# A minibinder against an Altiarchaeales TIGR00725 family protein

The surface this binder covers is largely nonpolar: a helical stretch where glycines lie among leucines and aromatic rings, bordered by loops carrying both hydrophobic and charged side chains. It belongs to a TIGR00725 family protein from unclassified Candidatus Altiarchaeales. All structures and binding effects described here are computed rather than measured.

Target sequence: MRKSYNFLKVSERKIILAVIGRDGKIDDEVKKICYNIGRNIAKANCILICGGMKGVMEGACRGASENSGLTIGILPTGNKDDANKYVRISIATGIGFARNAIITSAADGIIAINGKHGTLSEIGFALGYDKPVVLVNGSKGICDDLDFSKAKFENLYKADAEDAVNLCLNLIKNKYLRAEKNSCP

Starting binder: MKKRERREEMIQAFLLVVRFFFGQIKEKMKKMKKGDEKGKEKIKNMIYFLLIMAKYVFKKLIEEEEEEEE

Predicted complex (target, then binder):
Amino acid sequence: MRKSYNFLKVSERKIILAVIGRDGKIDDEVKKICYNIGRNIAKANCILICGGMKGVMEGACRGASENSGLTIGILPTGNKDDANKYVRISIATGIGFARNAIITSAADGIIAINGKHGTLSEIGFALGYDKPVVLVNGSKGICDDLDFSKAKFENLYKADAEDAVNLCLNLIKNKYLRAEKNSCP
Amino acid sequence: MKKRERREEMIQAFLLVVRFFFGQIKEKMKKMKKGDEKGKEKIKNMIYFLLIMAKYVFKKLIEEEEEEEE
């Protein structure tokens, strides 16, 4: 027998991980990274959120969906059917690039793979919201081509693909532990 | 997507981050106490990120112009 919904406290909510990266064509090496990251998100019992389109987003959605994970797409267009076929929950916004702020606001942590200017904007929003961002080593694009090391970005990290989800989760967990301490008298 | 639309998209993405960070910096400066070195560092890093993004966008705009001349 299944009980109806229980109202969850904030500390009991599922963790939402954003996957951000290049829309469009990506090579097989990058596709494998995307799939493995999506699978690891699903196996960690986390929700995957993304822009719902192709390329990195589709690869990660496939990895999560094929491993029983929940996938949410926040689309730039007004037609929810524009989502890739691995998106379970498609939310059409019609606001174009500005929807990236929705993705980064909803996520507890961000994993960036490959990427172009849209990915870079999402990193910017995530840093502004004090969200942890993990750039995946060897995923090419801005993750490999741009050098962020000249500044000490507090929430910006790099990791190999196999470690990225666990690192992101540890950073999220530490943030919530600090928040609980600060709210206690 | 047409090349003009891609260029406009890149500029729009940059301007959205500029507008967002400007708001964040204003809020942080209102709340900063003297000697808030973390607050100063975050503002410096936001500005540096904008410079990184500006350089990236400018480089891509030049590269697309060169491709048009092929």

The 70-residue binder meets this surface with two helices. Helix 1 runs from the target's Phe97 and His117 toward Tyr129, while helix 2 covers Leu120, Leu127 and the loop bearing Phe148 and Phe153. Residues numbered up to 70 below are the binder's, and higher numbers are the target's. Each candidate is compared with its parent, the best design so far.

## Phe20 to Leu and Phe49 to Ile

These swaps seem to diminish predicted affinity sharply. In the parent, Phe20 on helix 1 lies against Phe125, Gly128 and Tyr129, while Phe49 on helix 2 nestles among Leu120, Ile123, Gly124, Leu127, Phe148 and Phe153. Smaller aliphatic groups may fill that space less well, but the candidate cannot be placed reliably on the target, and neither swap is isolated. The parent stays.

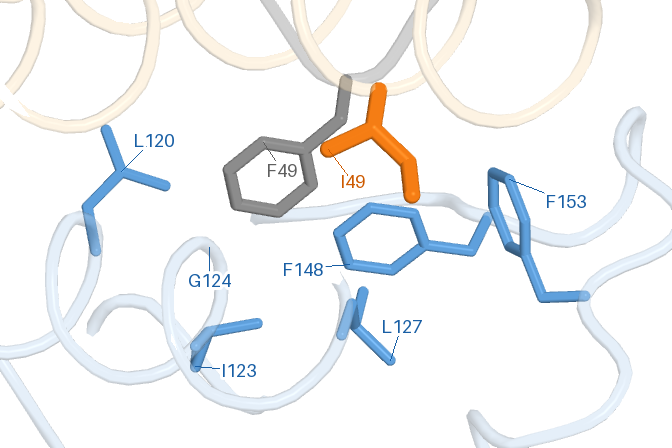
Phe49 to Ile, with the old side chain gray, the new one orange and target residues, including Leu120, Leu127 and Phe148, blue. These views use one predicted model apiece and draw its polar contacts as dashes; the text counts only contacts that most of the models share.

## Glu9 to Gln and Tyr56 to Arg

With this pair engineered in, the target is predicted to find the binder a far looser partner. Position 9 touches Phe97 either way. Tyr56, on helix 2, contacts Lys116, His117, Leu120, Ile142 and Leu146, whereas arginine keeps only the leucines. A flexible, charged chain probably replaces the ring poorly here, and the pair is dropped.

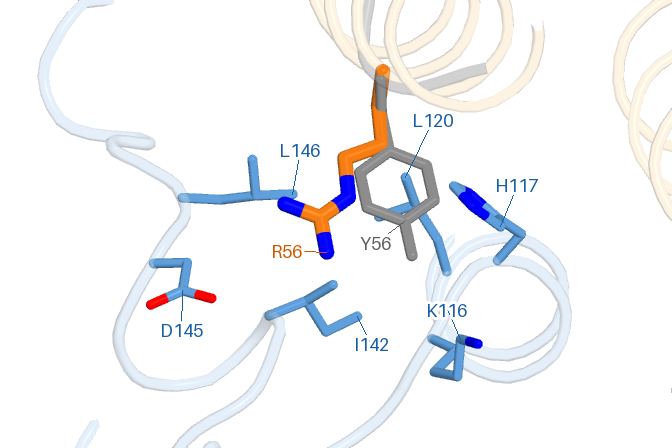
Tyr56 to Arg beside the target's Lys116, His117, Leu120, Ile142 and Leu146.

## Ala13 to His and Leu16 to Gln

Relative to the parent, these swaps seem to favor complex formation in the model. Both original helix 1 residues touch only Phe97. His13 also reaches His117, Gly118 and Ser121, hydrogen bonding to the serine, and Gln16 adds Phe125. Broader coverage plausibly explains the gain, though the credit cannot be divided. This candidate becomes the parent.

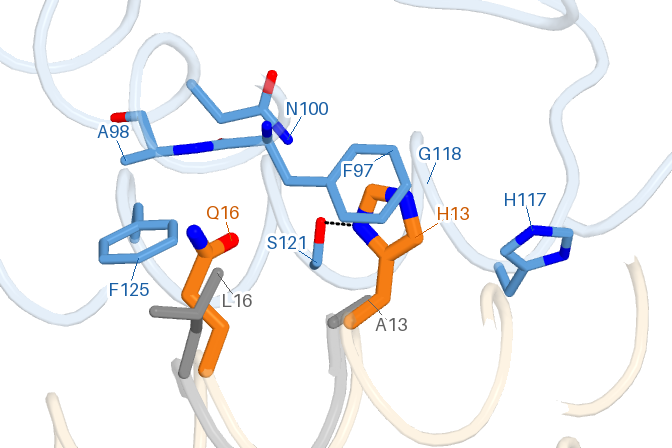
Ala13 to His and Leu16 to Gln with the target's Phe97, His117, Ser121 and Phe125.

## Lys42 to Leu and Phe49 to Met

This helix 2 pair appears to lower computed affinity. Leu42 exchanges a salt bridge to Asp130 for contact with Phe153. Met49 keeps Phe148 and Phe153 but loses the target helix from Leu120 to Leu127, suggesting that a slender chain cannot span helix and loop as the ring does. Neither swap is kept.

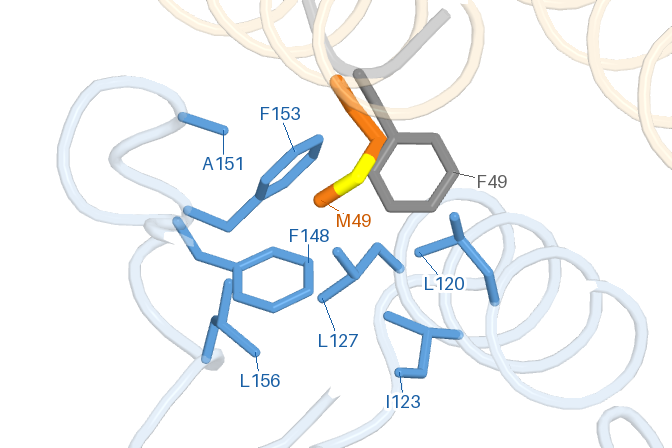
Phe49 to Met among the target's Leu120, Leu127, Phe148 and Phe153.

## Phe21 to Arg and Gln24 to Gly

A binder carrying these swaps is expected to be a much looser partner. Phe21 rests on Gly124, whose lack of a side chain lets a ring approach the backbone; Arg21 contacts Gly128 instead. Gly24 loses a glancing contact with Gly128 and may also destabilize helix 1. The parent stands.

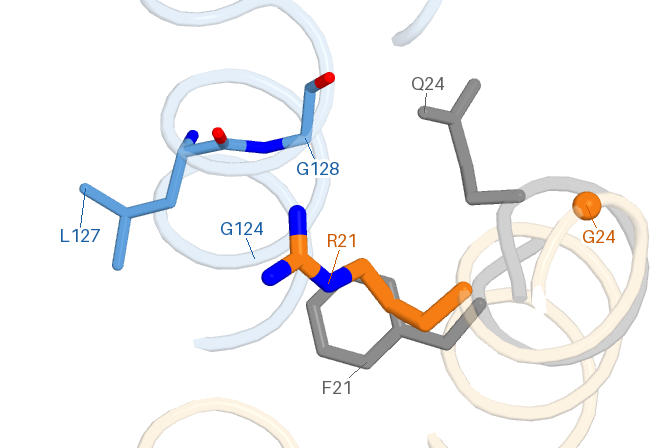
Phe21 to Arg and Gln24 to Gly opposite the target's Gly124, Leu127 and Gly128.

## Gln16 to Met and Phe20 to Ala

Against the parent, this pair is predicted to disfavor complex formation strongly. Met16 retains Phe97 and Phe125 and adds Ala98, but Ala20 holds only Phe125, giving up Gly128 and Tyr129. Although Gln24 settles against Gly128, shrinking position 20 to a methyl group probably removes too much nonpolar bulk. Both swaps are discarded.

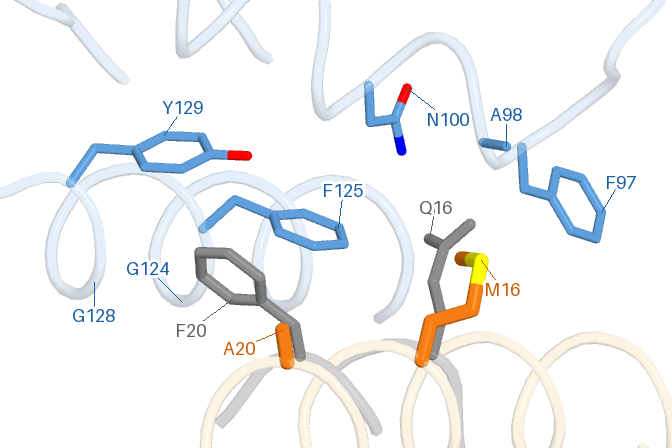
Gln16 to Met and Phe20 to Ala near the target's Phe97, Phe125, Gly128 and Tyr129.

## Lys42 to Arg and Asn45 to Gln

These swaps seem to leave predicted affinity intact. Arg42 preserves the Asp130 salt bridge and adds a hydrogen bond to the Leu127 backbone. Gln45, like asparagine, bonds to the Lys152 backbone and touches Phe153. The chemistry is conserved, the extra bond brings no evident benefit, and the parent remains.

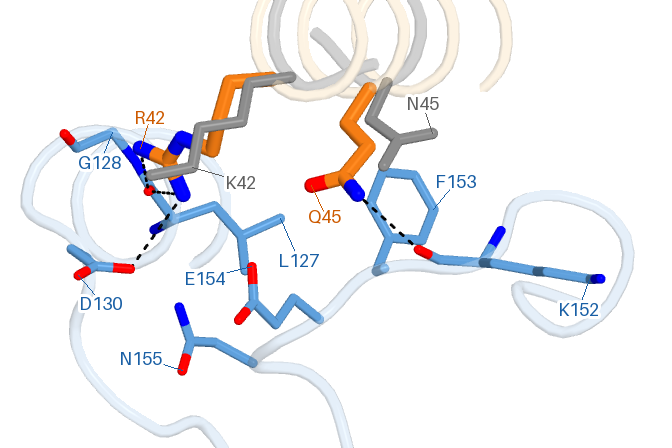
Lys42 to Arg and Asn45 to Gln with the target's Leu127, Asp130, Lys152 and Phe153.

## Glu9 to Ser and Glu64 to Leu

If these swaps are introduced, the target is expected to find the binder a tighter partner. Glu9 only grazes His117 in the parent, whereas the short hydroxyl side chain of Ser9 hydrogen bonds to it. His13 meanwhile loses its bond to Ser121. Position 64, on helix 2, has no lasting target contact in either form. The new bond may explain the gain, but an indirect effect of Leu64 or of removing negative charge is also possible. Both swaps pass into the new parent.

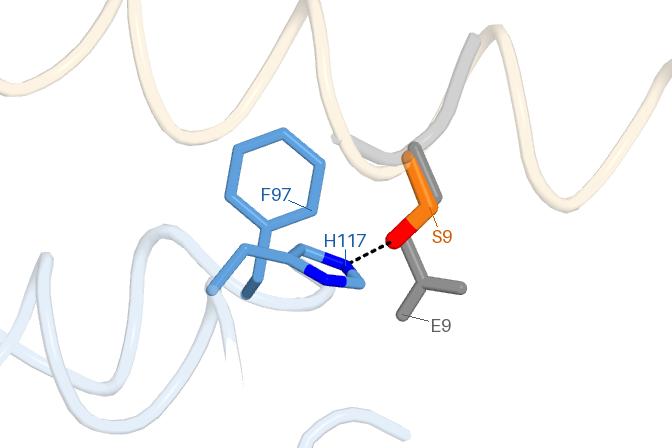
Glu9 to Ser beside the target's Phe97 and His117.

## Gln12 to Glu and Asn45 to Glu

Relative to this parent, the pair seems to leave modelled complex formation unaffected. Position 12, on helix 1, still leans on Phe97. Glu45 keeps Phe153 while its hydrogen bond moves from the backbone of Lys152 to that of Glu154, apparently an even trade. The swaps are not carried forward.

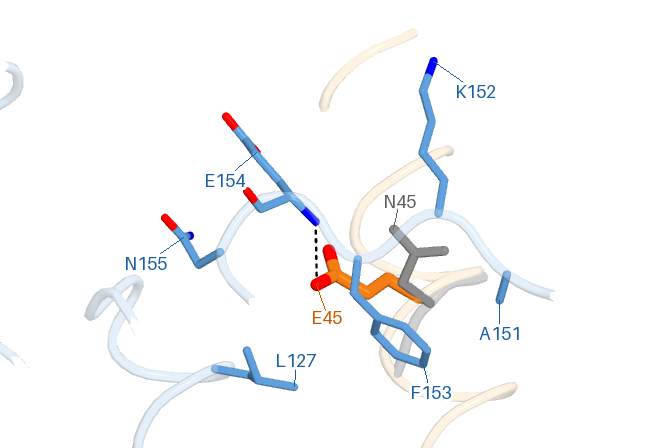
Asn45 to Glu near the target's Lys152, Phe153 and Glu154.

## Arg4 to Lys and Asn45 to Glu

This combination appears to preserve computed affinity. Position 4, early in helix 1, makes no sustained contact with either side chain. Glu45 lies against Lys152 and Phe153 and again bonds to the Glu154 backbone, though that residue's nearby negative charge may offset any benefit. The parent is retained.

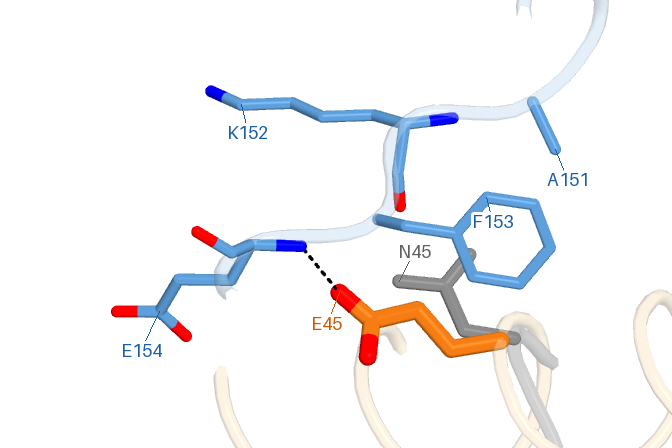
Asn45 to Glu alongside target residues Ala151 through Glu154.

## Phe21 to His and Ile52 to Met

With these swaps, the binder is predicted to become a looser partner. His21 stays on Gly124 and hydrogen bonds to its backbone. Met52, on helix 2, keeps Phe148, but neighboring Phe49 loses its own contact with that ring. Burying a more polar group or disturbing the packing could each be responsible, and neither swap is adopted.

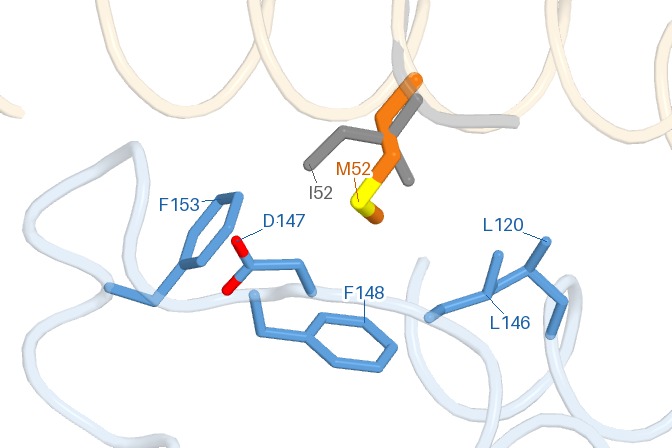
Ile52 to Met with the target's Leu146, Phe148 and Phe153.

## Phe49 to Gln and Met53 to Phe

Compared with the parent, this pair strongly disfavors the complex in the model. Gln49 retains only Leu127. Met53 touches Leu120 and Ser121, while its replacement covers Leu120, Ile123, Gly124 and Leu146, part of the vacated site. Asn45 also loses its bond to Lys152. A ring one turn along helix 2 apparently cannot compensate for a polar amide in the hydrophobic pocket. The parent stays.

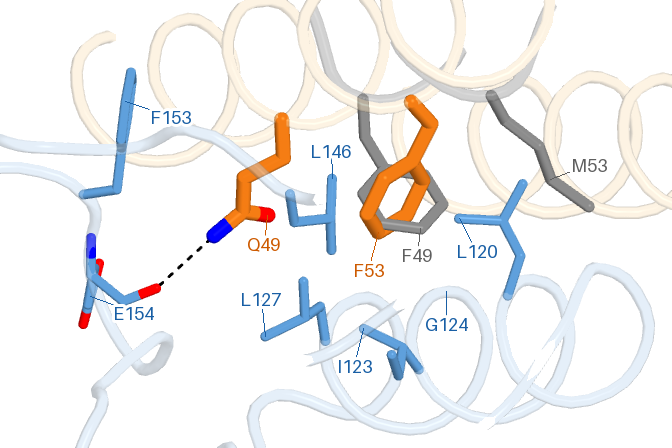
Phe49 to Gln and Met53 to Phe among the target's Leu120, Ile123, Leu127 and Leu146.

## Gln12 to His and Tyr56 to Phe

These swaps seem to reduce predicted affinity. His12 still touches Phe97, and Phe56 keeps all of tyrosine's neighbors, so the contacts do not explain the decline. Either the missing hydroxyl or the new histidine could matter. Both are set aside.

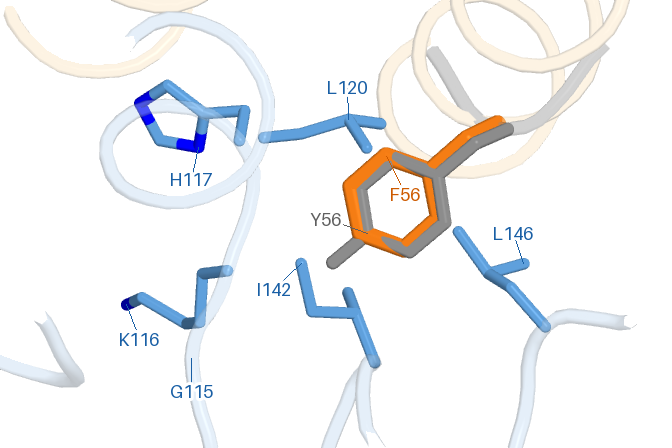
Tyr56 to Phe against the target's Lys116, His117, Leu120, Ile142 and Leu146.

## Phe20 to Leu and Lys42 to Leu

The target is expected to find this candidate an essentially unchanged partner. Leu20 keeps Phe125 and releases Gly128 and Tyr129. Possibly in compensation, Val17 reaches Phe125 and Gln24 bonds to the Gly128 backbone. Lys42 only brushes Asp130 in this parent, so Leu42 sacrifices little in moving to Phe153. The parent remains, but this tolerance suggests that position 49 drove the earlier losses involving these same swaps, albeit in different parents.

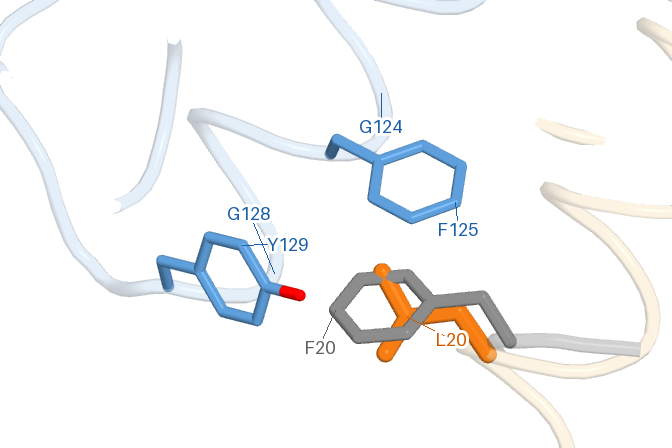
Phe20 to Leu over the target's Gly124, Phe125, Gly128 and Tyr129.

## Val17 to Glu and Phe49 to His

Relative to the parent, these swaps are computed to disfavor binding greatly. Val17, on helix 1, rests on Ser121; Glu17 adds a hydrogen bond to it and touches Gly124. His49 bonds to the Leu120 backbone but loses Leu127 and Phe148. The new bonds probably fail to repay the cost of stripping water from polar groups, and the pair is dropped.

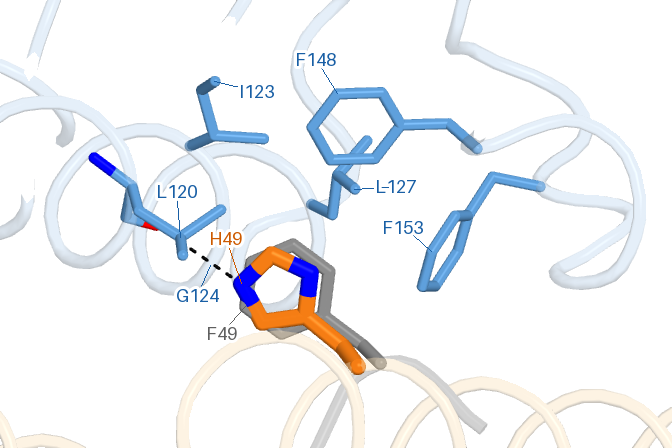
Phe49 to His among the target's Leu120, Ile123, Leu127, Phe148 and Phe153.

## Val17 to Ser and Tyr56 to Met

This pair seems to diminish modelled affinity severely. It removes both the nonpolar branch over Ser121 and the ring lying between His117, Leu120 and Ile142. Lost packing is a reasonable guess, but no dependable bound arrangement emerges to test it. The parent is kept.

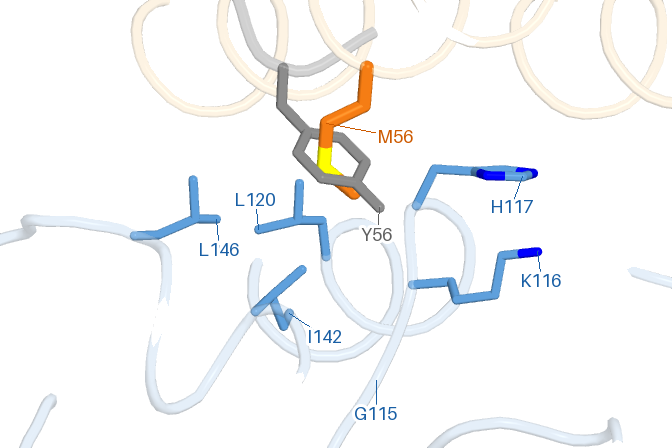
Tyr56 to Met with the target's His117, Leu120, Ile142 and Leu146.

## The resulting binder and what the target favors

The best design overall carries Glu9 to Ser, Ala13 to His, Leu16 to Gln and Glu64 to Leu. Its interface is modelled with confidence, and it is predicted to bind better than the starting design.

Final binder: MKKRERRESMIQHFLQVVRFFFGQIKEKMKKMKKGDEKGKEKIKNMIYFLLIMAKYVFKKLIELEEEEEE

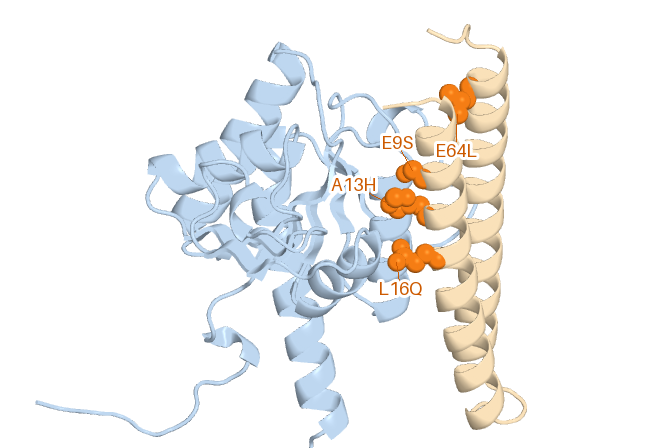
The final complex, with the target pale blue, the binder pale orange and side chains that differ from the start as orange spheres.

The predictions favor an aromatic core: Phe49 bridging the target's helix and its Phe148 and Phe153 loop, Tyr56 beside His117 and Ile142, and Phe21 over Gly124. Nonpolar Val17, Ile52 and Met53 surround these rings. Every candidate that alters one of these positions fares worse, although each carries a second swap. Position 20 appears to need a sizable hydrophobe against Phe125, with leucine acceptable in one setting.

Polar side chains are favored toward the edge, near Phe97 and His117, where His13 with Gln16 extends the coverage and Ser9, introduced with Leu64, supplies a hydrogen bond. Positions 42 and 45 tolerate several side chains, and the Asp130 salt bridge appears dispensable. The predictions argue against cutting position 20 down to alanine, replacing the core rings with aliphatic chains, or putting polar or charged groups in the core, even when they form new hydrogen bonds.